# Mutations in a minibinder against the ribonuclease P protein component

The target is the ribonuclease P protein component from unclassified Candidatus Omnitrophota.

Target sequence: MRLRLTRKQRLLKAQQFKQILKAGRKSSYKRELSVFCMENLLPLARVGIIVPKKNVKLSTRRNRAKRLFREAFRLNQARIKPGLDILIYSYKGAESLDQAQSSLIEALKKANALL

Starting binder: SEYMDDRIDDVVDTIVQNILLMPADELTEEEYQEYKREFDEKHRELQEAIREMREAGDPEWKEYYQNVEENRRFGEEKFAEGRAFVDERERRNQ

All structures and binding outcomes described here are computed, not measured.

## Candidate 1: V12L+Y64G+F74H

In the starting binder, the first parent, V12 of helix 1 touches target L12. On helix 3, Y64 meets target R7 and L12, and F74 covers target A14, Q15 and K18. The prediction is that this variant binds worse.

G64 has no steady partner and H74 keeps only target A14. Lost aromatic packing is a plausible cause, though no mutation is isolated.

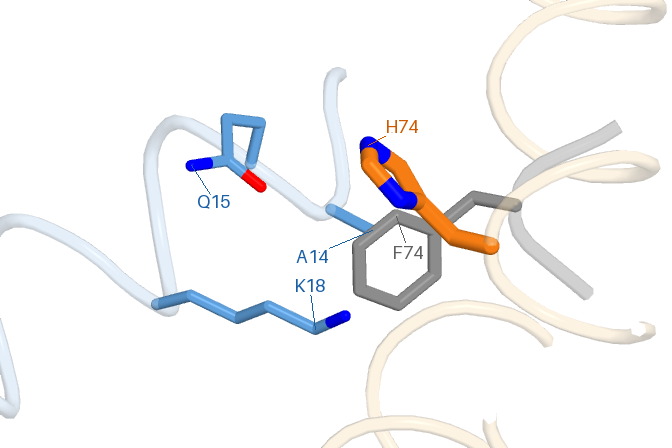
F74H near target A14, Q15 and K18, with the old side chain gray, the new orange and the target blue. Dashes in these pictures mark polar contacts in a single prediction; the discussion ignores those that don't recur across predictions.

## Candidate 2: D13Q+Q17D+Q66E

On helix 1, D13 pairs with target R70, while Q17 hydrogen-bonds to target K66 and the V51 backbone. Q66 on helix 3 has no steady contact. These mutations make for a better predicted binder, which becomes the parent.

Q13 lies against target F17, I49 and K66. D17 keeps the backbone bond and forms a salt bridge with K66, while E66 stays unengaged. Moving the acid one turn along the helix may suit both sites.

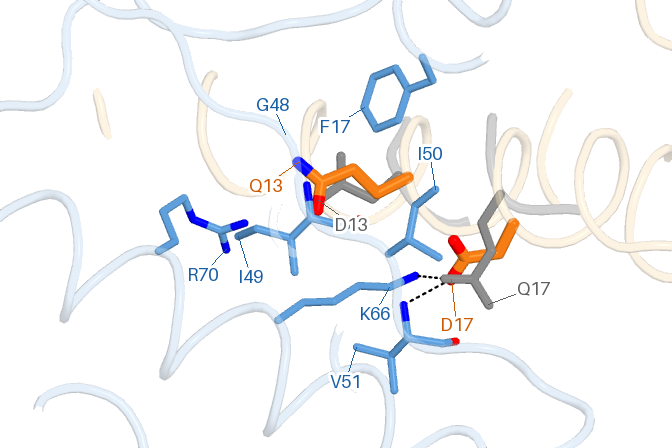
Q17D and D13Q among target F17, I49, V51, K66 and R70.

## Candidate 3: D6A+L20F

On helix 1, D6 forms salt bridges with target R10 and R74, and L20 rests on target F17 and K18. The binder bearing both mutations is modelled to engage far less tightly than the parent.

No reliable pose emerges, so contacts cannot explain the loss. Removing an acid and crowding a packed site are both possible causes.

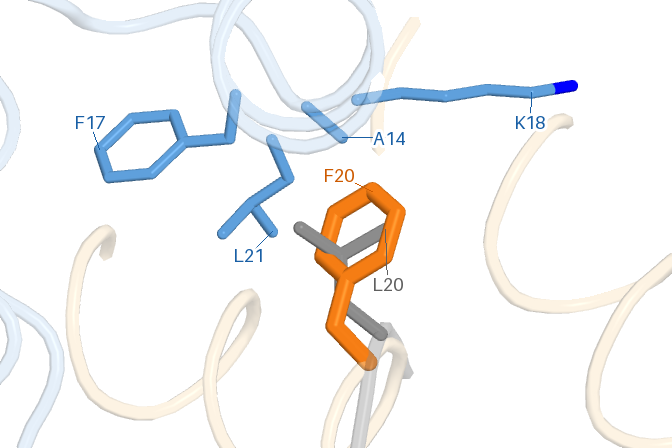
L20F beside target A14, F17, K18 and L21.

## Candidate 4: D10N+D17F

Two helix 1 acids change: D10, paired with target R70, and D17, paired with target K66. The variant is expected to bind about equally well, and the parent stays.

N10 hydrogen-bonds to R70, and binder F17 lies on target I50 and P52. Neutral contacts may compensate for the lost salt bridges.

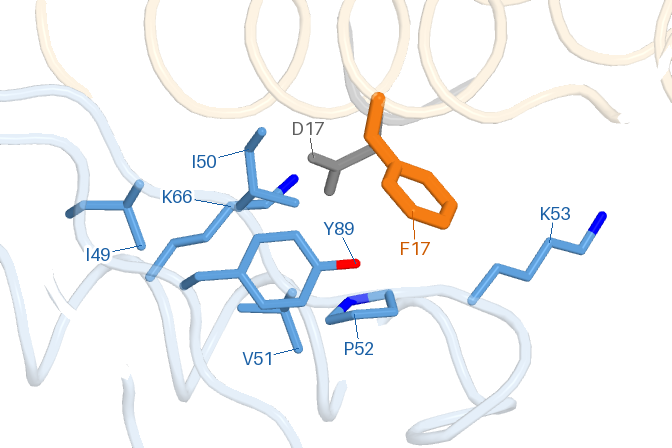
D17F near target I50, V51, P52 and K66.

## Candidate 5: I8D

I8 on helix 1 only grazes target L12. Predicted binding after I8D is much weaker.

D8 finds no steady partner, and binder D5 loses its hold on target R7 and R10. A charge beside leucine is probably costly and may unsettle this part of the helix. A light contact does not make a position free to change.

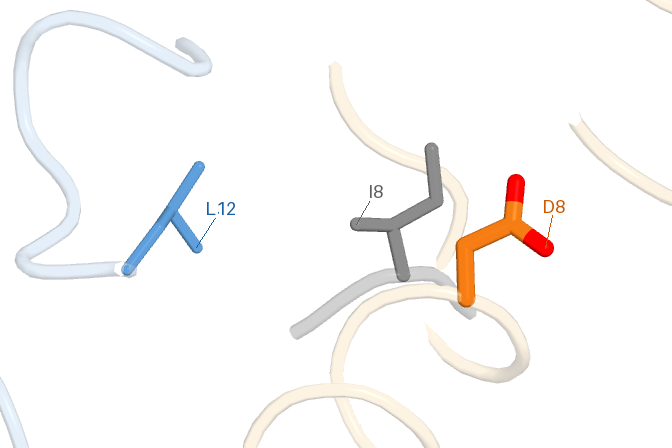
I8D beside target L12.

## Candidate 6: E2R+D5Y+V16N

Along helix 1, E2 pairs with target R4 and R74, D5 pairs with target R7, and V16 sits on target A14 and F17. The computed verdict is that this variant binds far worse.

R2 faces the like charge of target R4, Y5 merely brushes target R10, and N16 puts an amide against valine's nonpolar partners. Each could contribute.

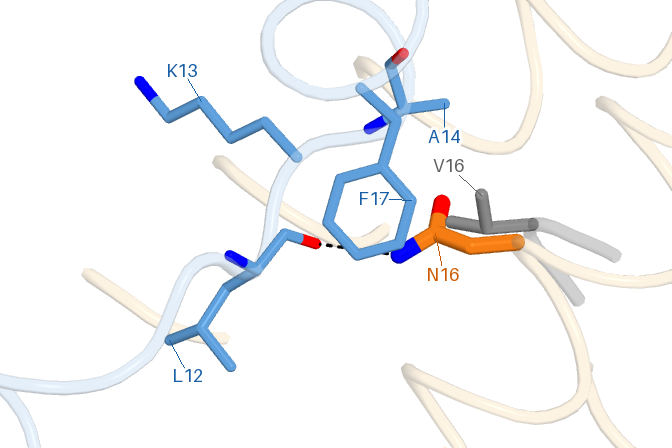
V16N near target L12, K13, A14 and F17.

## Candidate 7: D5Y+D9Y

D5 and D9 of helix 1 form salt bridges with target R7 and R10, respectively. Against the target, D5Y+D9Y makes for a worse predicted binder.

Y5 leans on R7, while Y9 touches target R10, L12 and R70 and bonds to the V47 backbone. The added surface apparently does not repay the lost charge pairing.

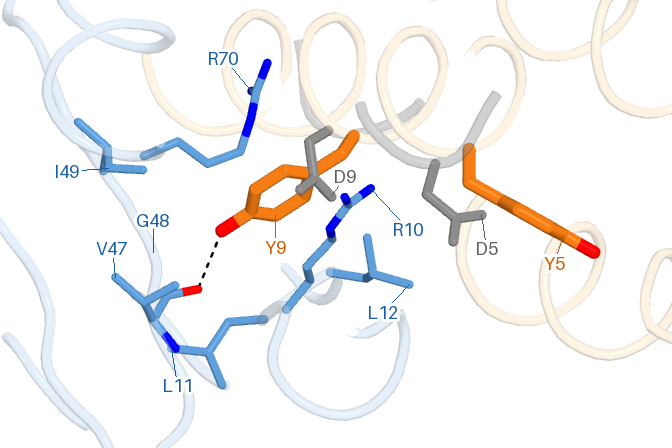
D9Y and D5Y with target R10, L12, V47 and R70.

## Candidate 8: E2P+N71M

E2 on helix 1 pairs with target R4 and R74, and N71 on helix 3 hydrogen-bonds to the backbone of target L12 and A14. This binder is predicted to engage less tightly than the parent.

P2 still touches R4 but carries no charge, and M71 only skims L12 and A14. Either loss of polar interactions could be responsible.

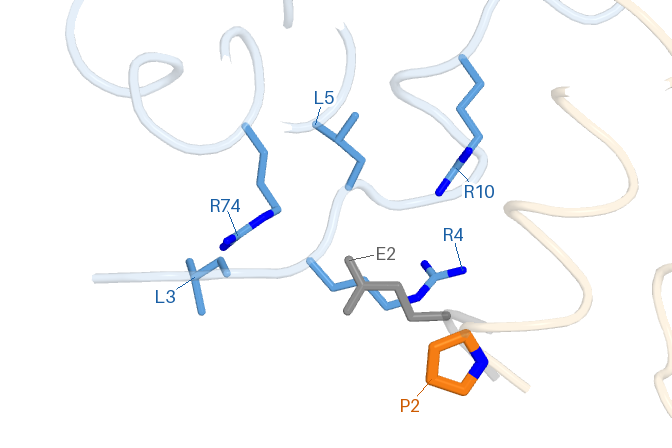
E2P near target R4, L5 and R74.

## Candidate 9: L21F

Binder L21, late in helix 1, contacts target I50 and P52. The L21F variant is expected to bind better, and becomes the parent.

The ring reaches target L21, I50 and Y89, probably covering this nonpolar patch more fully. Binder D17 also trades its salt bridge with target K66 for a hydrogen bond to the K53 backbone.

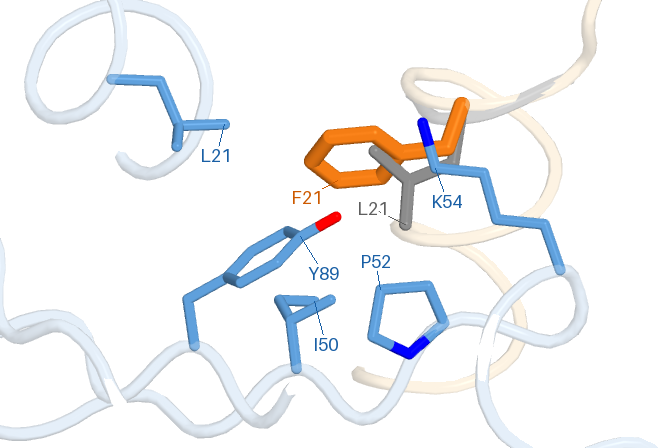
Binder mutation L21F among target L21, I50, P52 and Y89.

## Candidate 10: F21R+E52R

F21 occupies that nonpolar patch, while E52 on helix 2 has no steady target contact. Computed binding after F21R+E52R is stronger, and both mutations are carried forward.

R21 lies against target K54 despite their like charges, and R52 is unengaged, so neither explains the gain directly. The pose shifts, however: binder D5 and I8 settle on target L12, and D9 pairs with target K66. The benefit may lie in this reseating.

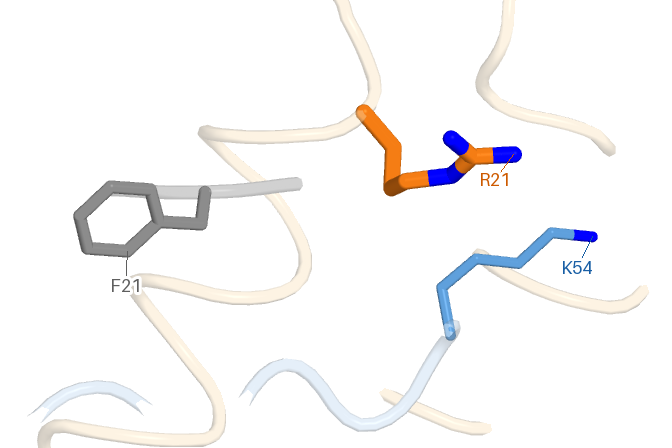
F21R beside target K54, with the old binder laid onto the new pose.

## Candidate 11: D5P+E63D+Y64W

D5 on helix 1 now touches target R7, R10 and L12. On helix 3, E63 pairs with R7 and Y64 rests against it. The prediction here is for far worse binding.

D63 and W64 both retain R7, but P5 disengages, the pose moves and binder I8 leaves target L12. Proline, which lacks the backbone hydrogen a helix uses, is a reasonable suspect, though it is not tested alone.

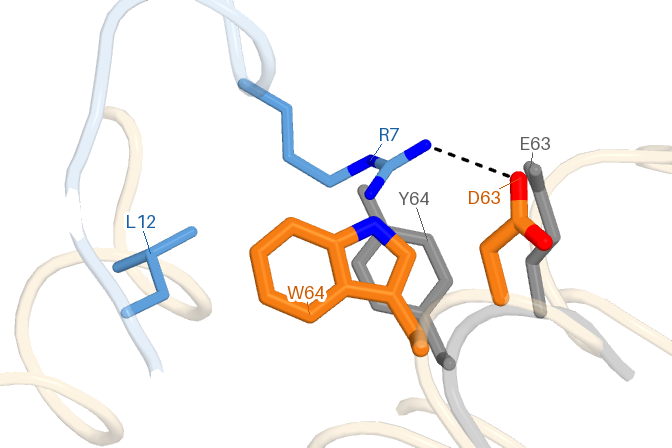
Y64W and E63D near target R7 and L12.

## Candidate 12: V12L

V12 on helix 1 fits against target K13, A14 and F17. V12L makes for a worse binder in the prediction.

The leucine keeps those partners and adds target L12, but binder I15 loses target A14 and binder N67 loses a hydrogen bond to the target backbone. The larger side chain may hold its neighbours away.

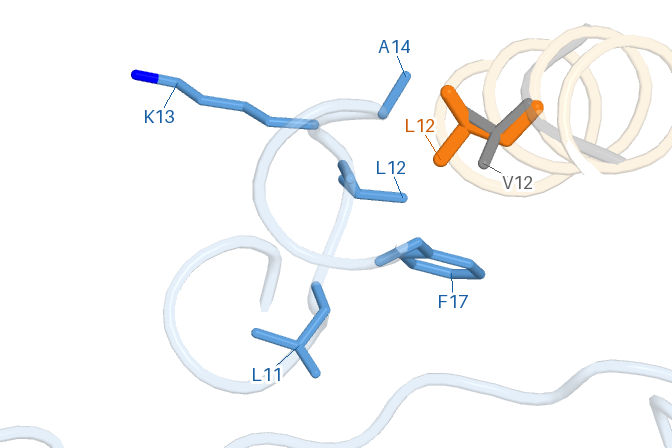
V12L against target L12, K13, A14 and F17.

## Candidate 13: E70G

E70 on helix 3 forms a salt bridge with target K13. The binder bearing E70G is modelled to engage about as tightly as the parent, which is retained.

Glycine gives up the contact. The ion pair seems to contribute little, as is common where water competes for both charges.

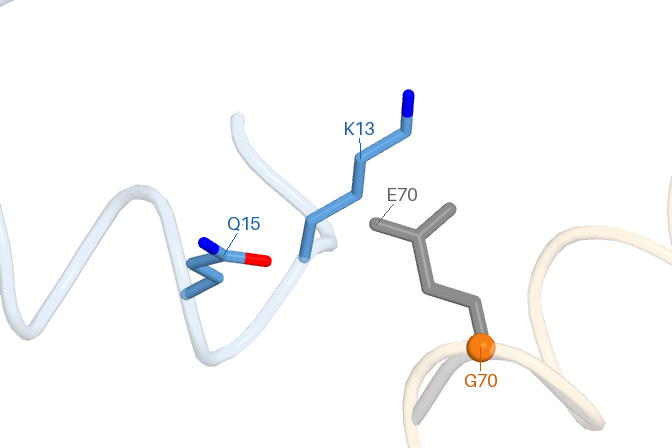
E70G near target K13 and Q15.

## Candidate 14: P23A+Y35L

P23, near the end of helix 1, has no steady target contact, and Y35 on helix 2 lies against target K53. The variant is expected to bind better, and becomes the parent.

A23 remains unengaged and L35 only grazes K53, so the contacts offer no explanation. Alanine may favor the helix, but the two effects are not separated.

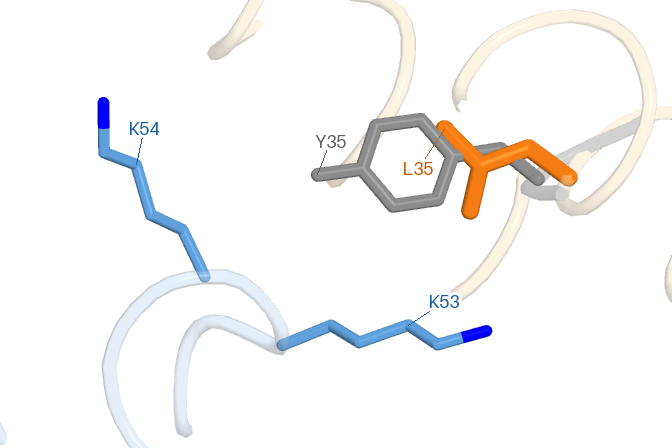
Y35L near target K53 and K54.

## Candidate 15: E26S+E34Y+E60N

E26, in a binder loop, brushes target K54. E34 on helix 2 pairs with target K53, and E60 on helix 3 with target R7. Predicted binding after these mutations is about the same, and the parent stays.

S26 still brushes K54, Y34 rests on K53 and N60 disengages. Binder D5 gains a salt bridge with R7, which may offset the losses.

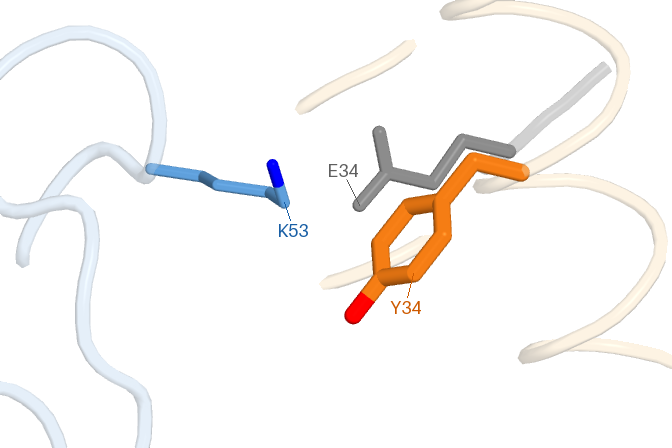
E34Y beside target K53.

## Candidate 16: Y3F+I8R+L35A

On helix 1, Y3 has no steady partner and I8 sits on target L12. L35 on helix 2 skims target K53. The modelled result is that this variant binds far worse.

F3 and A35 make no lasting contact. R8 still touches L12 but brings positive charge near target R10. Together with I8D, this suggests that position 8 tolerates neither charge.

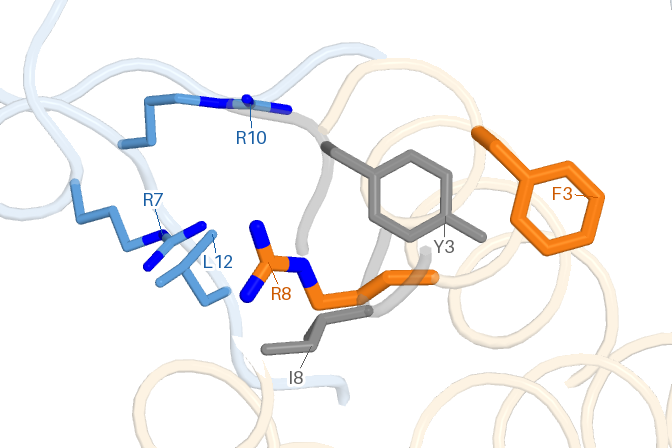
I8R and Y3F with target R7, R10 and L12.

## Candidate 17: V12M+E60R

Binder V12 contacts target K13, A14 and F17, and binder E60 pairs with target R7. The two mutations make for a worse predicted binder.

M12 keeps A14 and F17, R60 has no steady partner, and binder I15 again loses A14. The resemblance to V12L suggests crowding, although the charge reversal may also matter.

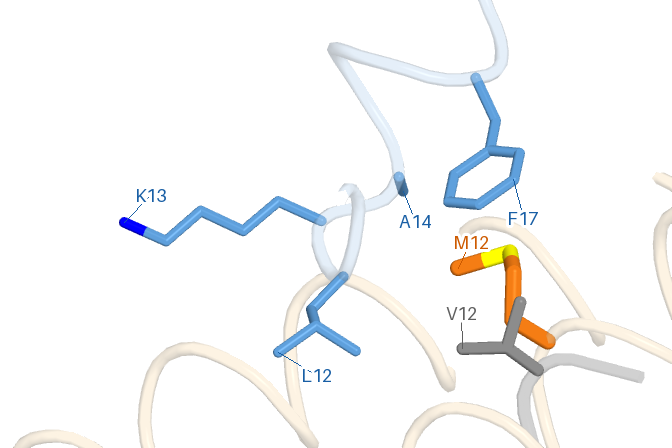
V12M near target K13, A14 and F17.

## Candidate 18: V12H

The same valine, seated on target K13, A14 and F17, becomes histidine. The resulting binder is computed to engage far less tightly than the parent.

H12 touches target L12, A14 and F17, so contact alone does not explain the drop. A ring both larger and more polar than valine probably fits this nonpolar site poorly.

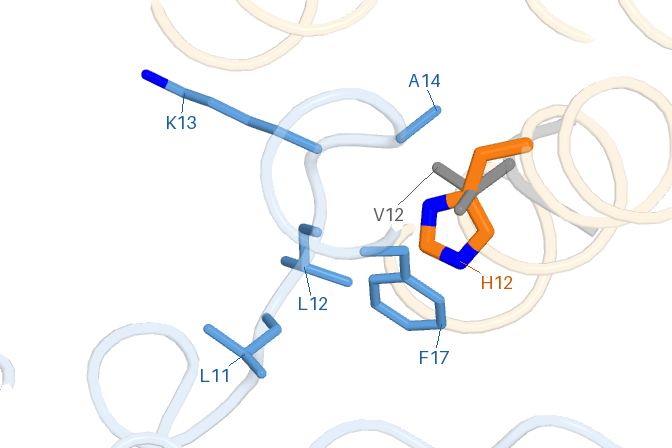
V12H against target L12, A14 and F17.

## Candidate 19: L20Y+E60Q

L20 on helix 1 rests on target Y89, and E60 on helix 3 pairs with target R7. The variant is expected to bind worse.

Y20 touches target L21 and Y89, Q60 disengages, and binder D17 loses target K53. Since candidate 15 tolerates the loss of E60, the bulkier tyrosine is the likelier cause, though it is not isolated.

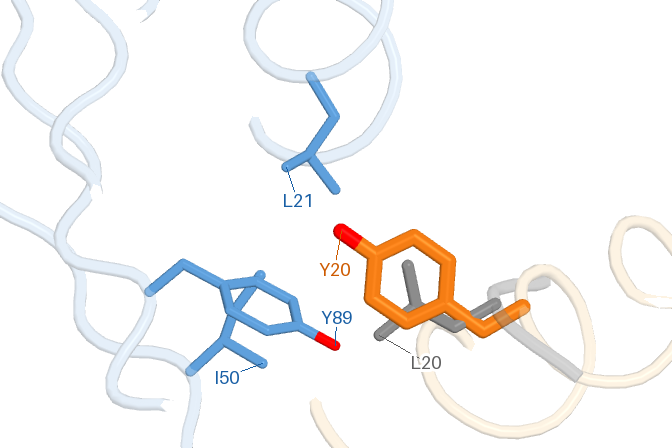
L20Y near target L21, I50 and Y89.

## The final design and what the target wants

The best design is candidate 14, predicted to bind far better than the start. It carries D13Q+Q17D+L21R+P23A+Y35L+E52R+Q66E.

Final binder: SEYMDDRIDDVVQTIVDNILRMAADELTEEEYQELKREFDEKHRELQEAIRRMREAGDPEWKEYYENVEENRRFGEEKFAEGRAFVDERERRNQ

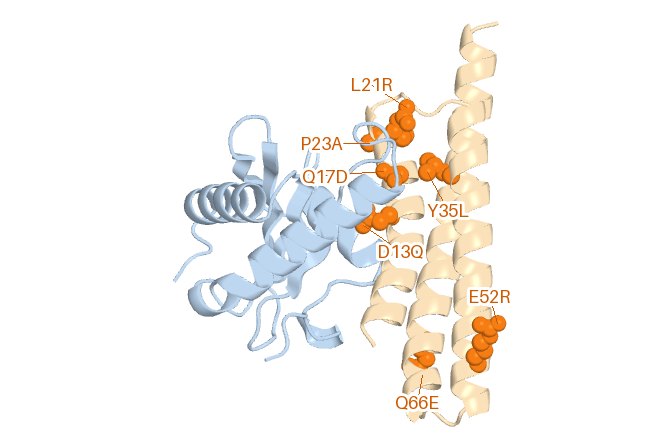
The final complex, with the target pale blue, the binder pale orange and side chains that differ from the start as orange spheres.

The predictions favor a helix 1 with a compact nonpolar face: I8 on target L12, V12 on target A14 and F17, V16 on target F17 and I50, and L20 on target Y89. Single mutations give the clearest advice, which is to avoid an acid at position 8 and extra bulk at 12. Combined mutations also argue against arginine at 8, a polar residue at 16 and aromatic rings at 20.

Around this face, the predictions favor acids at binder positions 2, 5, 6 and 9, facing target R4, R7, R10, K66 and R70. Every candidate that replaces one fares worse, always with other mutations present. Binder Q13, D17 and N71 supply hydrogen bonds to the target backbone, and aromatic Y64 and F74 appear worth keeping against target R7 and the A14 to K18 stretch.

The outlying acids at binder positions 34, 60 and 70 seem more dispensable, and position 21 accepts phenylalanine or arginine in different poses. Above all, the predictions favor keeping the central side chains aliphatic and closely fitted, and the start of helix 1 acidic and free of proline.